# Minibinder variants against a VRR-NUC domain-containing protein

The target was a VRR-NUC domain-containing protein from Actinomycetes.

Target sequence: MNEHHIEAQLKKAVEASGGLCWKLVCPGTTGVPDRLCLMGGQVVFVEVKAPGKKPRPIQRRRMSQLAAHGFTALVVDSVDGIKEVLDALPAA

Starting binder: MARRRRRRFFFFFFRRNRDDDDVAIGITIVENGDVTTLFIFVQTEDGELLLFTIRKVGGRTSYRPERVRSARAAERAIRAYARALR

Computed backbone of the complex, before any changes:
Amino acid sequence: MNEHHIEAQLKKAVEASGGLCWKLVCPGTTGVPDRLCLMGGQVVFVEVKAPGKKPRPIQRRRMSQLAAHGFTALVVDSVDGIKEVLDALPAA
Amino acid sequence: MARRRRRRFFFFFFRRNRDDDDVAIGITIVENGDVTTLFIFVQTEDGELLLFTIRKVGGRTSYRPERVRSARAAERAIRAYARALR
Repeated sequence: MNEHHIEAQLKKAVEASGGLCWKLVCPGTTGVPDRLCLMGGQVVFVEVKAPGKKPRPIQRRRMSQLAAHGFTALVVDSVDGIKEVLDALPAA
Repeated sequence: MARRRRRRFFFFFFRRNRDDDDVAIGITIVENGDVTTLFIFVQTEDGELLLFTIRKVGGRTSYRPERVRSARAAERAIRAYARALR
């Protein structure tokens, strides 16, 4: 199981629930989360890692910046972790 | 409650991505009082540029897409929005 597989499963799960799961690419800014998920007017930023891998310091800083602005940022390193993302996207 | 700051952080560059998906290529967060606005700059697979505005006021969140002609036009729209919040 690798990061790419988990990311694909995340995208599939969010879309199956009626949401959007966009790849987030900010070339001028390092460490942004991999995915931006939207559903029901809510947004969750997701950093996807291979199993057991942790965010790098710059990635943690970016997630903290998002949290300081009131946005949820989560780390997903397993298919089970995708449930946490779906739980953070309120079902309306 | 504690300290309130007007912050504008503009992350975007565009890049054609042939991975067959829409890509969010920049975000900007603007805070003014109790209103937080997230702008998401998206390049579609077909090369269209969209600006999604997600606005959080209290517990309410809403969003809408807006077609823009360029990254510069998106920046102008964001600046105009920030001025209107004054």

All structures and outcomes described here were predicted by computation, and none was measured.

## Strands facing target Trp22 to Thr29

The first variant, R8L+I25V, was superior to the starting design by the score and became the current lead. Binder position 8 had no stable target contact with either side chain. Binder Val25 grazed target Val25 and Pro27, as the isoleucine had, and also Cys26. Elsewhere, binder Thr61 gained a hydrogen bond to the backbone of target Gly41, while binder Asp21 came near the like-charged target Glu15. These small shifts did not clearly explain the gain.

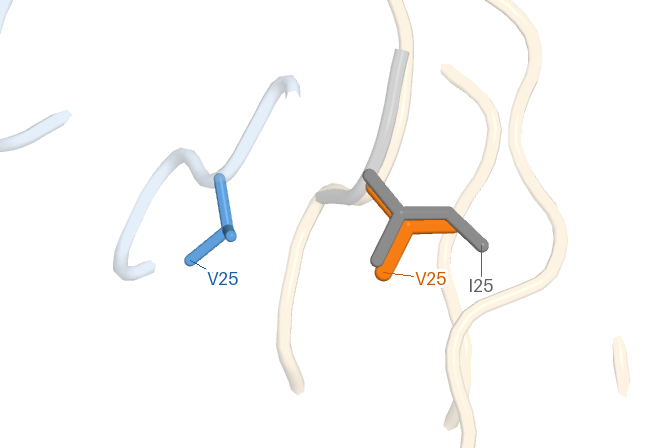
I25V beside target Val25, with the old side chain in gray, the new one in orange and the target in blue. In every panel, a dashed line is a polar contact in that particular model; the description keeps to bonds found in a majority of the models.

F9L+A24V was inferior to the current lead by the score. Binder Phe9 had rested on target Thr29, whereas Leu9 only brushed Gln65 and Leu66. Binder Ala24 had formed backbone hydrogen bonds with target Lys23 and Val25; valine still lay against Trp22 and Leu24 but lost the Val25 bond. Its branched side chain may have hindered close pairing of the two strands.

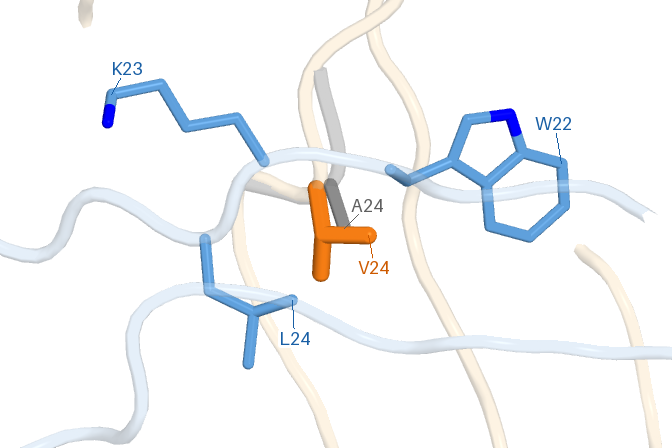
A24V with target Trp22, Lys23 and Leu24.

By the score, I27Y+T36F was far inferior. Binder Ile27 had sat against target Phe45, but the tyrosine lay among Leu24, Cys26, Val32 and Leu66 instead. Binder Phe36 kept the threonine's contact with target Phe71 and added His69, while the hydrogen bonds from binder Glu31 and Thr61 disappeared. The larger rings may have disturbed the fit despite touching more of the target.

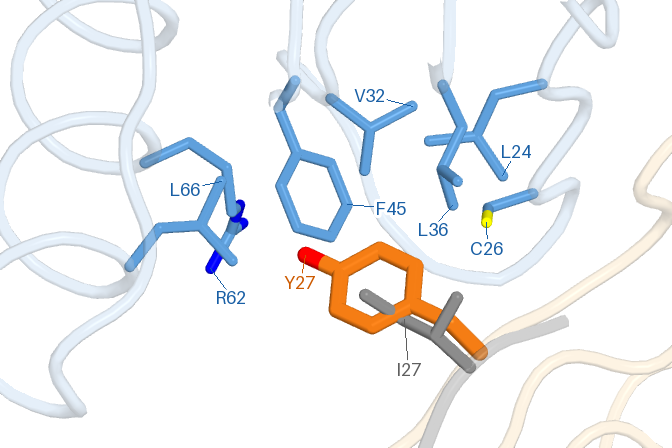
I27Y among target Leu24, Cys26, Val32, Phe45 and Leu66.

The variant R7Y+F11H+E31A+I40F scored as inferior. Replacing binder Arg7 and Glu31 removed their hydrogen bonds to target His69, and binder His11 made only a glancing contact with target Pro27. Binder Phe40 retained target Trp22 and Leu36 but lost Leu38. A new backbone hydrogen bond between binder Gly26 and target Val25 apparently did not compensate, and no single change could be blamed.

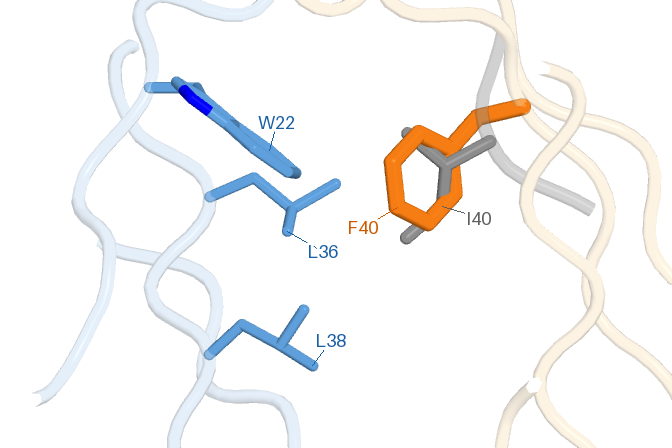
I40F with target Trp22, Leu36 and Leu38.

F9L+D19E+V23T+A24S proved far inferior by the score. Binder Ser24 lost the alanine's packing and backbone hydrogen bonds, while binder Thr23 left target Val25 for Trp22 and took over the backbone bond to Lys23. This suggested that the strand had slipped out of register. Consistent with that, the salt bridge to target Arg35 passed from binder Asp21 to Asp22. Neither Leu9 nor Glu19 of the binder held a stable contact.

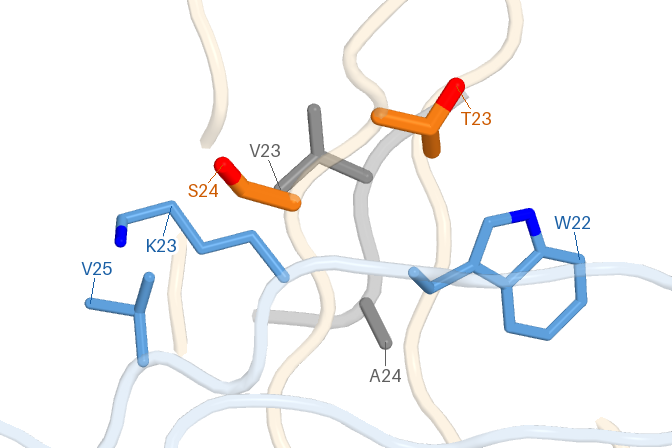
A24S and V23T near target Trp22, Lys23 and Val25, with the old binder overlaid on the new pose.

## The surface around target Trp22, Val43 and Phe71

F13Y+D19I+L38N+F52M was far inferior to the current lead by the score. It could not be placed reliably on the target, so its contacts were unknown. In the lead, binder Leu38 had covered target Val43, Phe45 and Phe71, while binder Phe13 and Phe52 met target Pro27 and Trp22, respectively. Burying a polar asparagine in the leucine's hydrophobic site was one plausible cost.

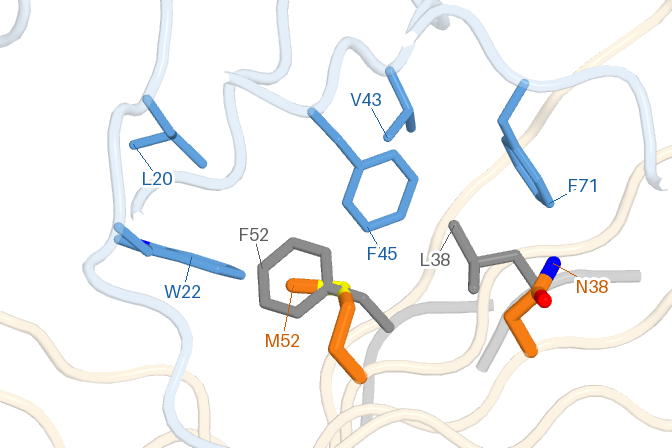
L38N and F52M with target Trp22, Val43, Phe45 and Phe71.

The score rated F9Y+A24W far inferior, and no dependable bound arrangement emerged. Binder Ala24 had sat where the two backbones met, so a tryptophan there probably lacked room. A contribution from the change at binder Phe9, which had touched target Thr29, could not be excluded.

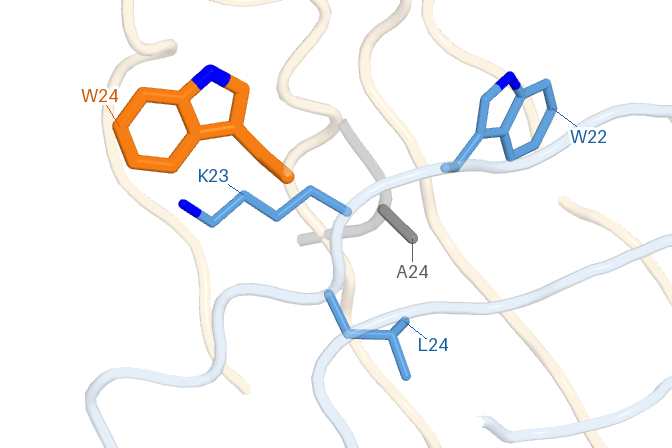
A24W with target Trp22, Lys23 and Leu24.

With R7F+L38V, the design was again far inferior by the score. Binder Val38 reached only target Phe71, giving up Val43 and Phe45, which suggested that valine was too short to span this patch. Binder Phe7 lost the arginine's hydrogen bond to target His69. Binder Ile29 also left that histidine, and the salt bridge from binder Asp21 to target Lys11 disappeared.

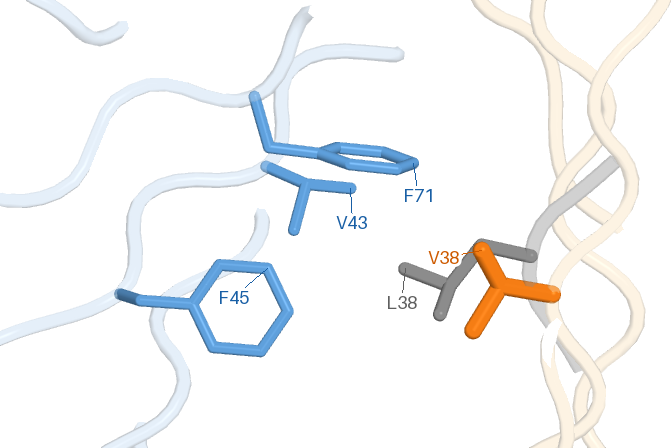
L38V with target Val43, Phe45 and Phe71.

A24K+V42I came out far inferior by the score, and its position on the target was uncertain. Binder Ala24 and Val42 had both leaned on target Trp22. A long, charged lysine at the strand junction seemed a likelier cause than the modest enlargement to isoleucine, although the changes were not tested separately.

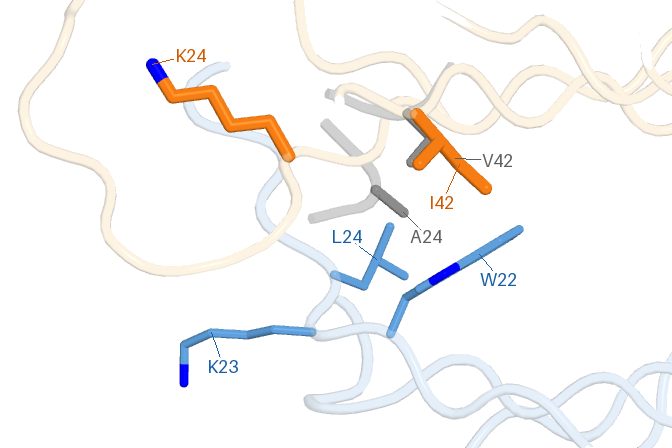
A24K and V42I overlaid on the earlier design's pose, with target Trp22, Lys23 and Leu24.

## The acidic loop and adjoining strands

D21E+E31S was superior by the score, and both changes joined R8L+I25V in the current lead. Binder Glu21 kept the salt bridge to target Arg35 and the packing against Lys11, but lost both the Lys11 salt bridge and the close approach to Glu15. Reduced repulsion may have helped, though several inferior variants had also shed that approach. Binder Ser31 gave up the glutamate's hydrogen bond to target His69, which therefore appeared dispensable. Binder Val23 also gained contact with target Lys23.

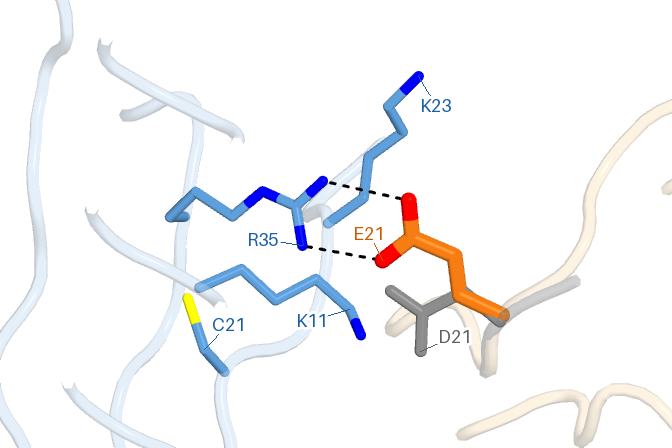
D21E with target Lys11, Cys21, Lys23 and Arg35.

Against this lead, F9M+E21D+I40M+F52Y was far inferior by the score. Binder Asp21 and Met40 kept the partners of the residues they replaced. However, binder Met9 lost target Thr29, binder Tyr52 kept target Trp22 but lost Leu38, and the binder's own Leu38 came away from target Val43. This scattered loss of packing may have outweighed new contacts from binder Phe11 and Gly26.

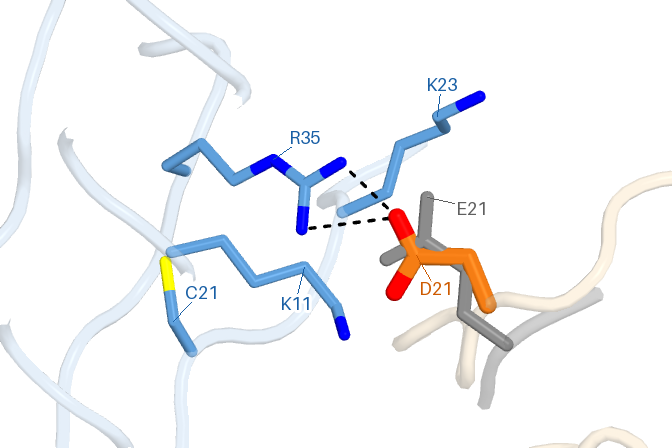
E21D with target Lys11, Cys21, Lys23 and Arg35.

A24F+I40V also scored as far inferior. Binder Val40 still met target Trp22 and Leu36. Binder Phe24, by contrast, lost the alanine's backbone hydrogen bonds and packing and merely skimmed target Val25, against which binder Val23 no longer rested. The bulky ring most likely pushed the paired strands apart.

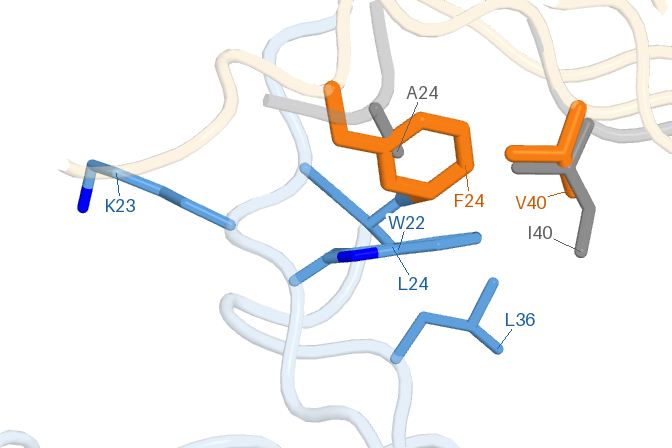
A24F and I40V with target Trp22, Lys23, Leu24 and Leu36.

F12L+L38P was far inferior by the score and yielded no trustworthy model of the complex. Binder Phe12 had held no stable contact, whereas binder Leu38 had lain on target Val43, Phe45 and Phe71. Proline is shorter and lacks a backbone amide hydrogen, so it could have both uncovered that patch and distorted the binder's strand.

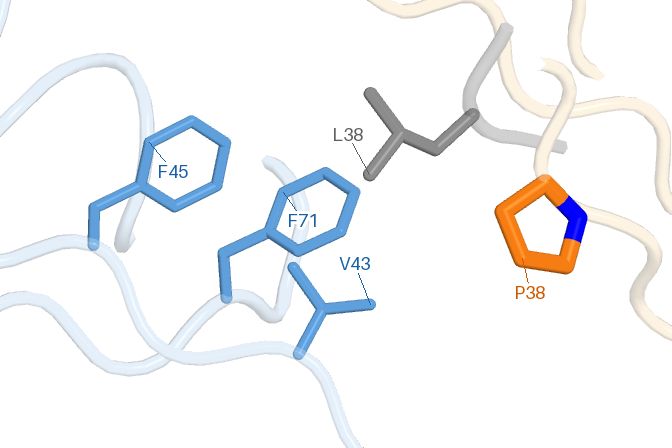
L38P with target Val43, Phe45 and Phe71.

## The target's Thr29 loop and nearby helix

By the score, F11G+F14P+V23T+K56R was superior, and all four changes were carried into the current lead. Binder Gly11 made a backbone hydrogen bond to target Thr29, where the phenylalanine had made no lasting contact. Nearby, binder Phe10 gained target Cys26, binder Leu8 gained target His69, and binder Arg6 bonded to the backbone of target Ala68. Binder Thr23 kept the valine's partners, and binder Arg56 preserved the lysine's hydrogen bond to the target Gly70 backbone and its contact with Phe71. Binder Pro14 had no stable contact. Flexible glycine and rigid proline may have reshaped the loop so that the first strand settled closer, but neither was tested alone.

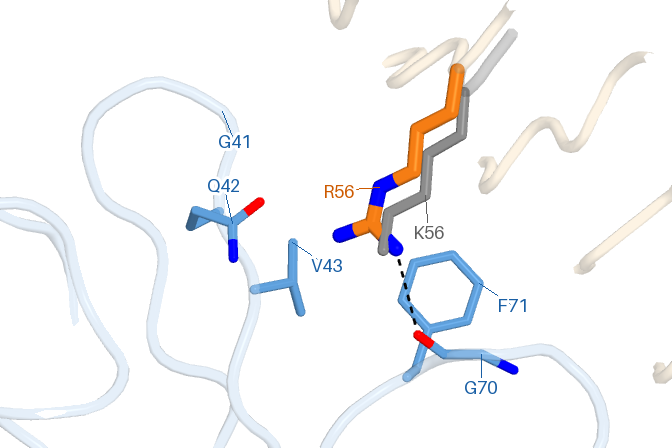
K56R with target Gly41, Gln42, Val43, Gly70 and Phe71.

R7V+F10M was comparable to the current lead by the score and was not adopted. Binder Phe10 had nestled among target Cys26, Thr29, Val32, Arg62 and Leu66, of which methionine kept only Cys26 and Thr29. Binder Val7 lost a faint contact with target His69, and the hydrogen bond from binder Arg6 also went. The contacts did not explain why these losses cost so little.

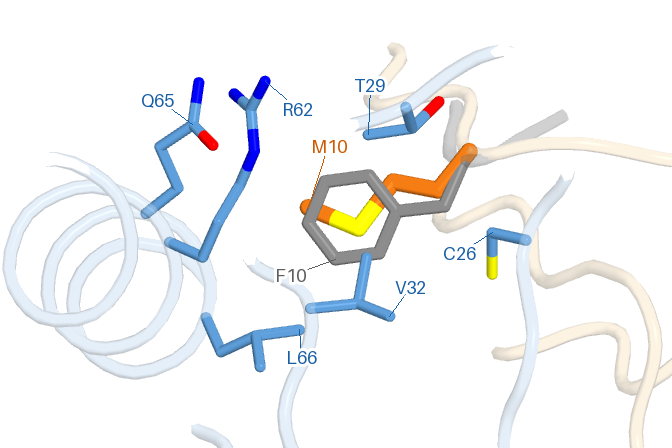
F10M with target Cys26, Thr29, Val32, Arg62 and Leu66.

The variant F10L+I27E+R56F+Y63F was far inferior by the score, with no reliable placement on the target. I27E put a charge where binder Ile27 had met target Phe45, and R56F removed the side chain that had bonded to target Gly70. Either could have been costly, as could altering binder Phe10 in its pocket or binder Tyr63 against target Gly41.

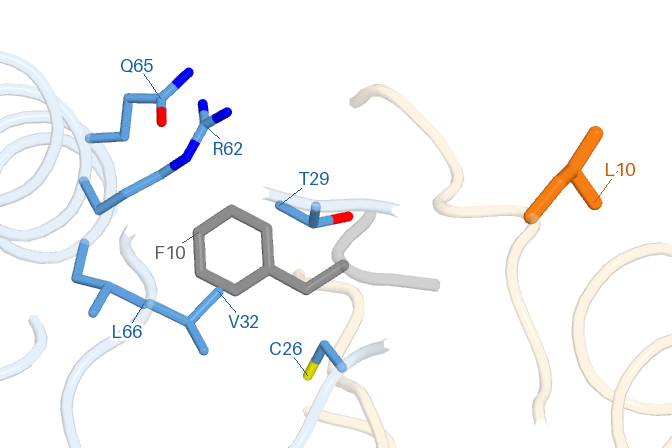
F10L overlaid on the earlier design's pose, with target Cys26, Thr29, Val32, Arg62 and Leu66.

F10M+R15L scored about level with the current lead, which was retained. Here binder Met10 kept all the phenylalanine's partners, suggesting that a flexible hydrophobic chain could stand in for the ring. Binder Leu15 brushed target Pro27 as well as Val25, and binder Asp19 gained contact with target Lys23, without evident benefit.

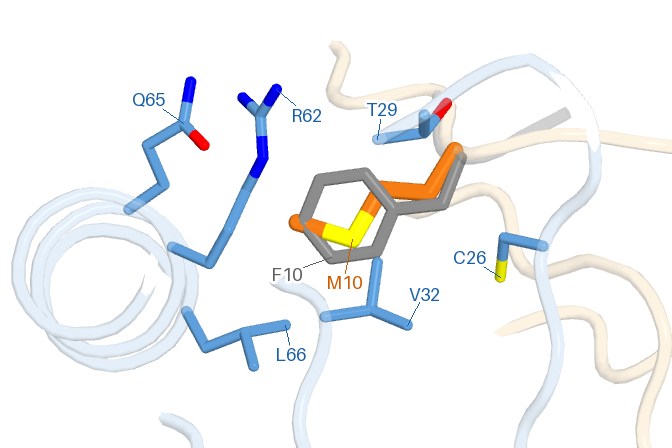
F10M among target Cys26, Thr29, Val32, Arg62, Gln65 and Leu66.

## The interface as a whole

The best design carried R8L+F11G+F14P+D21E+V23T+I25V+E31S+K56R. It was far superior to the starting design by the score, and its interface was predicted with confidence.

Final binder: MARRRRRLFFGFFPRRNRDDEDTAVGITIVSNGDVTTLFIFVQTEDGELLLFTIRRVGGRTSYRPERVRSARAAERAIRAYARALR

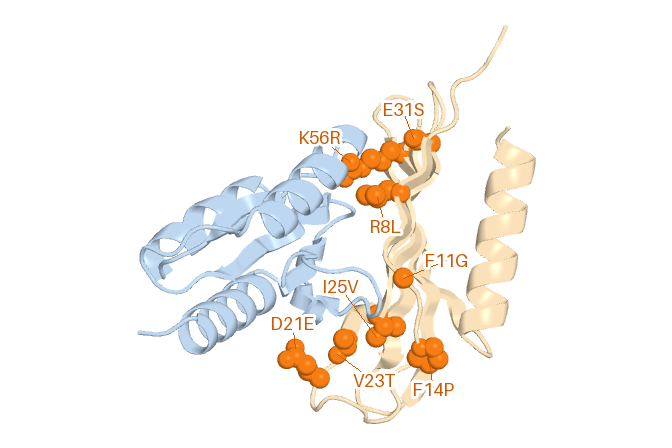
The final complex, with the target in pale blue, the binder in pale orange and side chains that differ from the start as orange spheres.

The predictions favored a binder that paired its backbone with target Lys23 and Val25 through a small alanine at position 24. Around this pairing they favored hydrophobic side chains of matched size: binder Ile27 on target Phe45, binder Ile29 on target His69 and Phe71, binder Leu38 on target Val43 and Phe71, and binder Ile40, Val42 and Phe52 around target Trp22.

At the edges, the favored design used a glutamate at binder position 21 to pair with target Arg35, a long hydrogen-bond donor at 56 for target Gly70, and a glycine at 11 beside target Thr29. Binder Leu8 lay along the target helix, and position 10 accepted phenylalanine or methionine.

The predictions argued most consistently against larger or polar residues at binder position 24, and against shorter, polar or proline residues at 38. Variants with tyrosine or glutamate at 27, or with replacements for binder Phe9 or Ile40, also fared poorly. Because every variant combined changes, each of these single-position preferences remained an inference.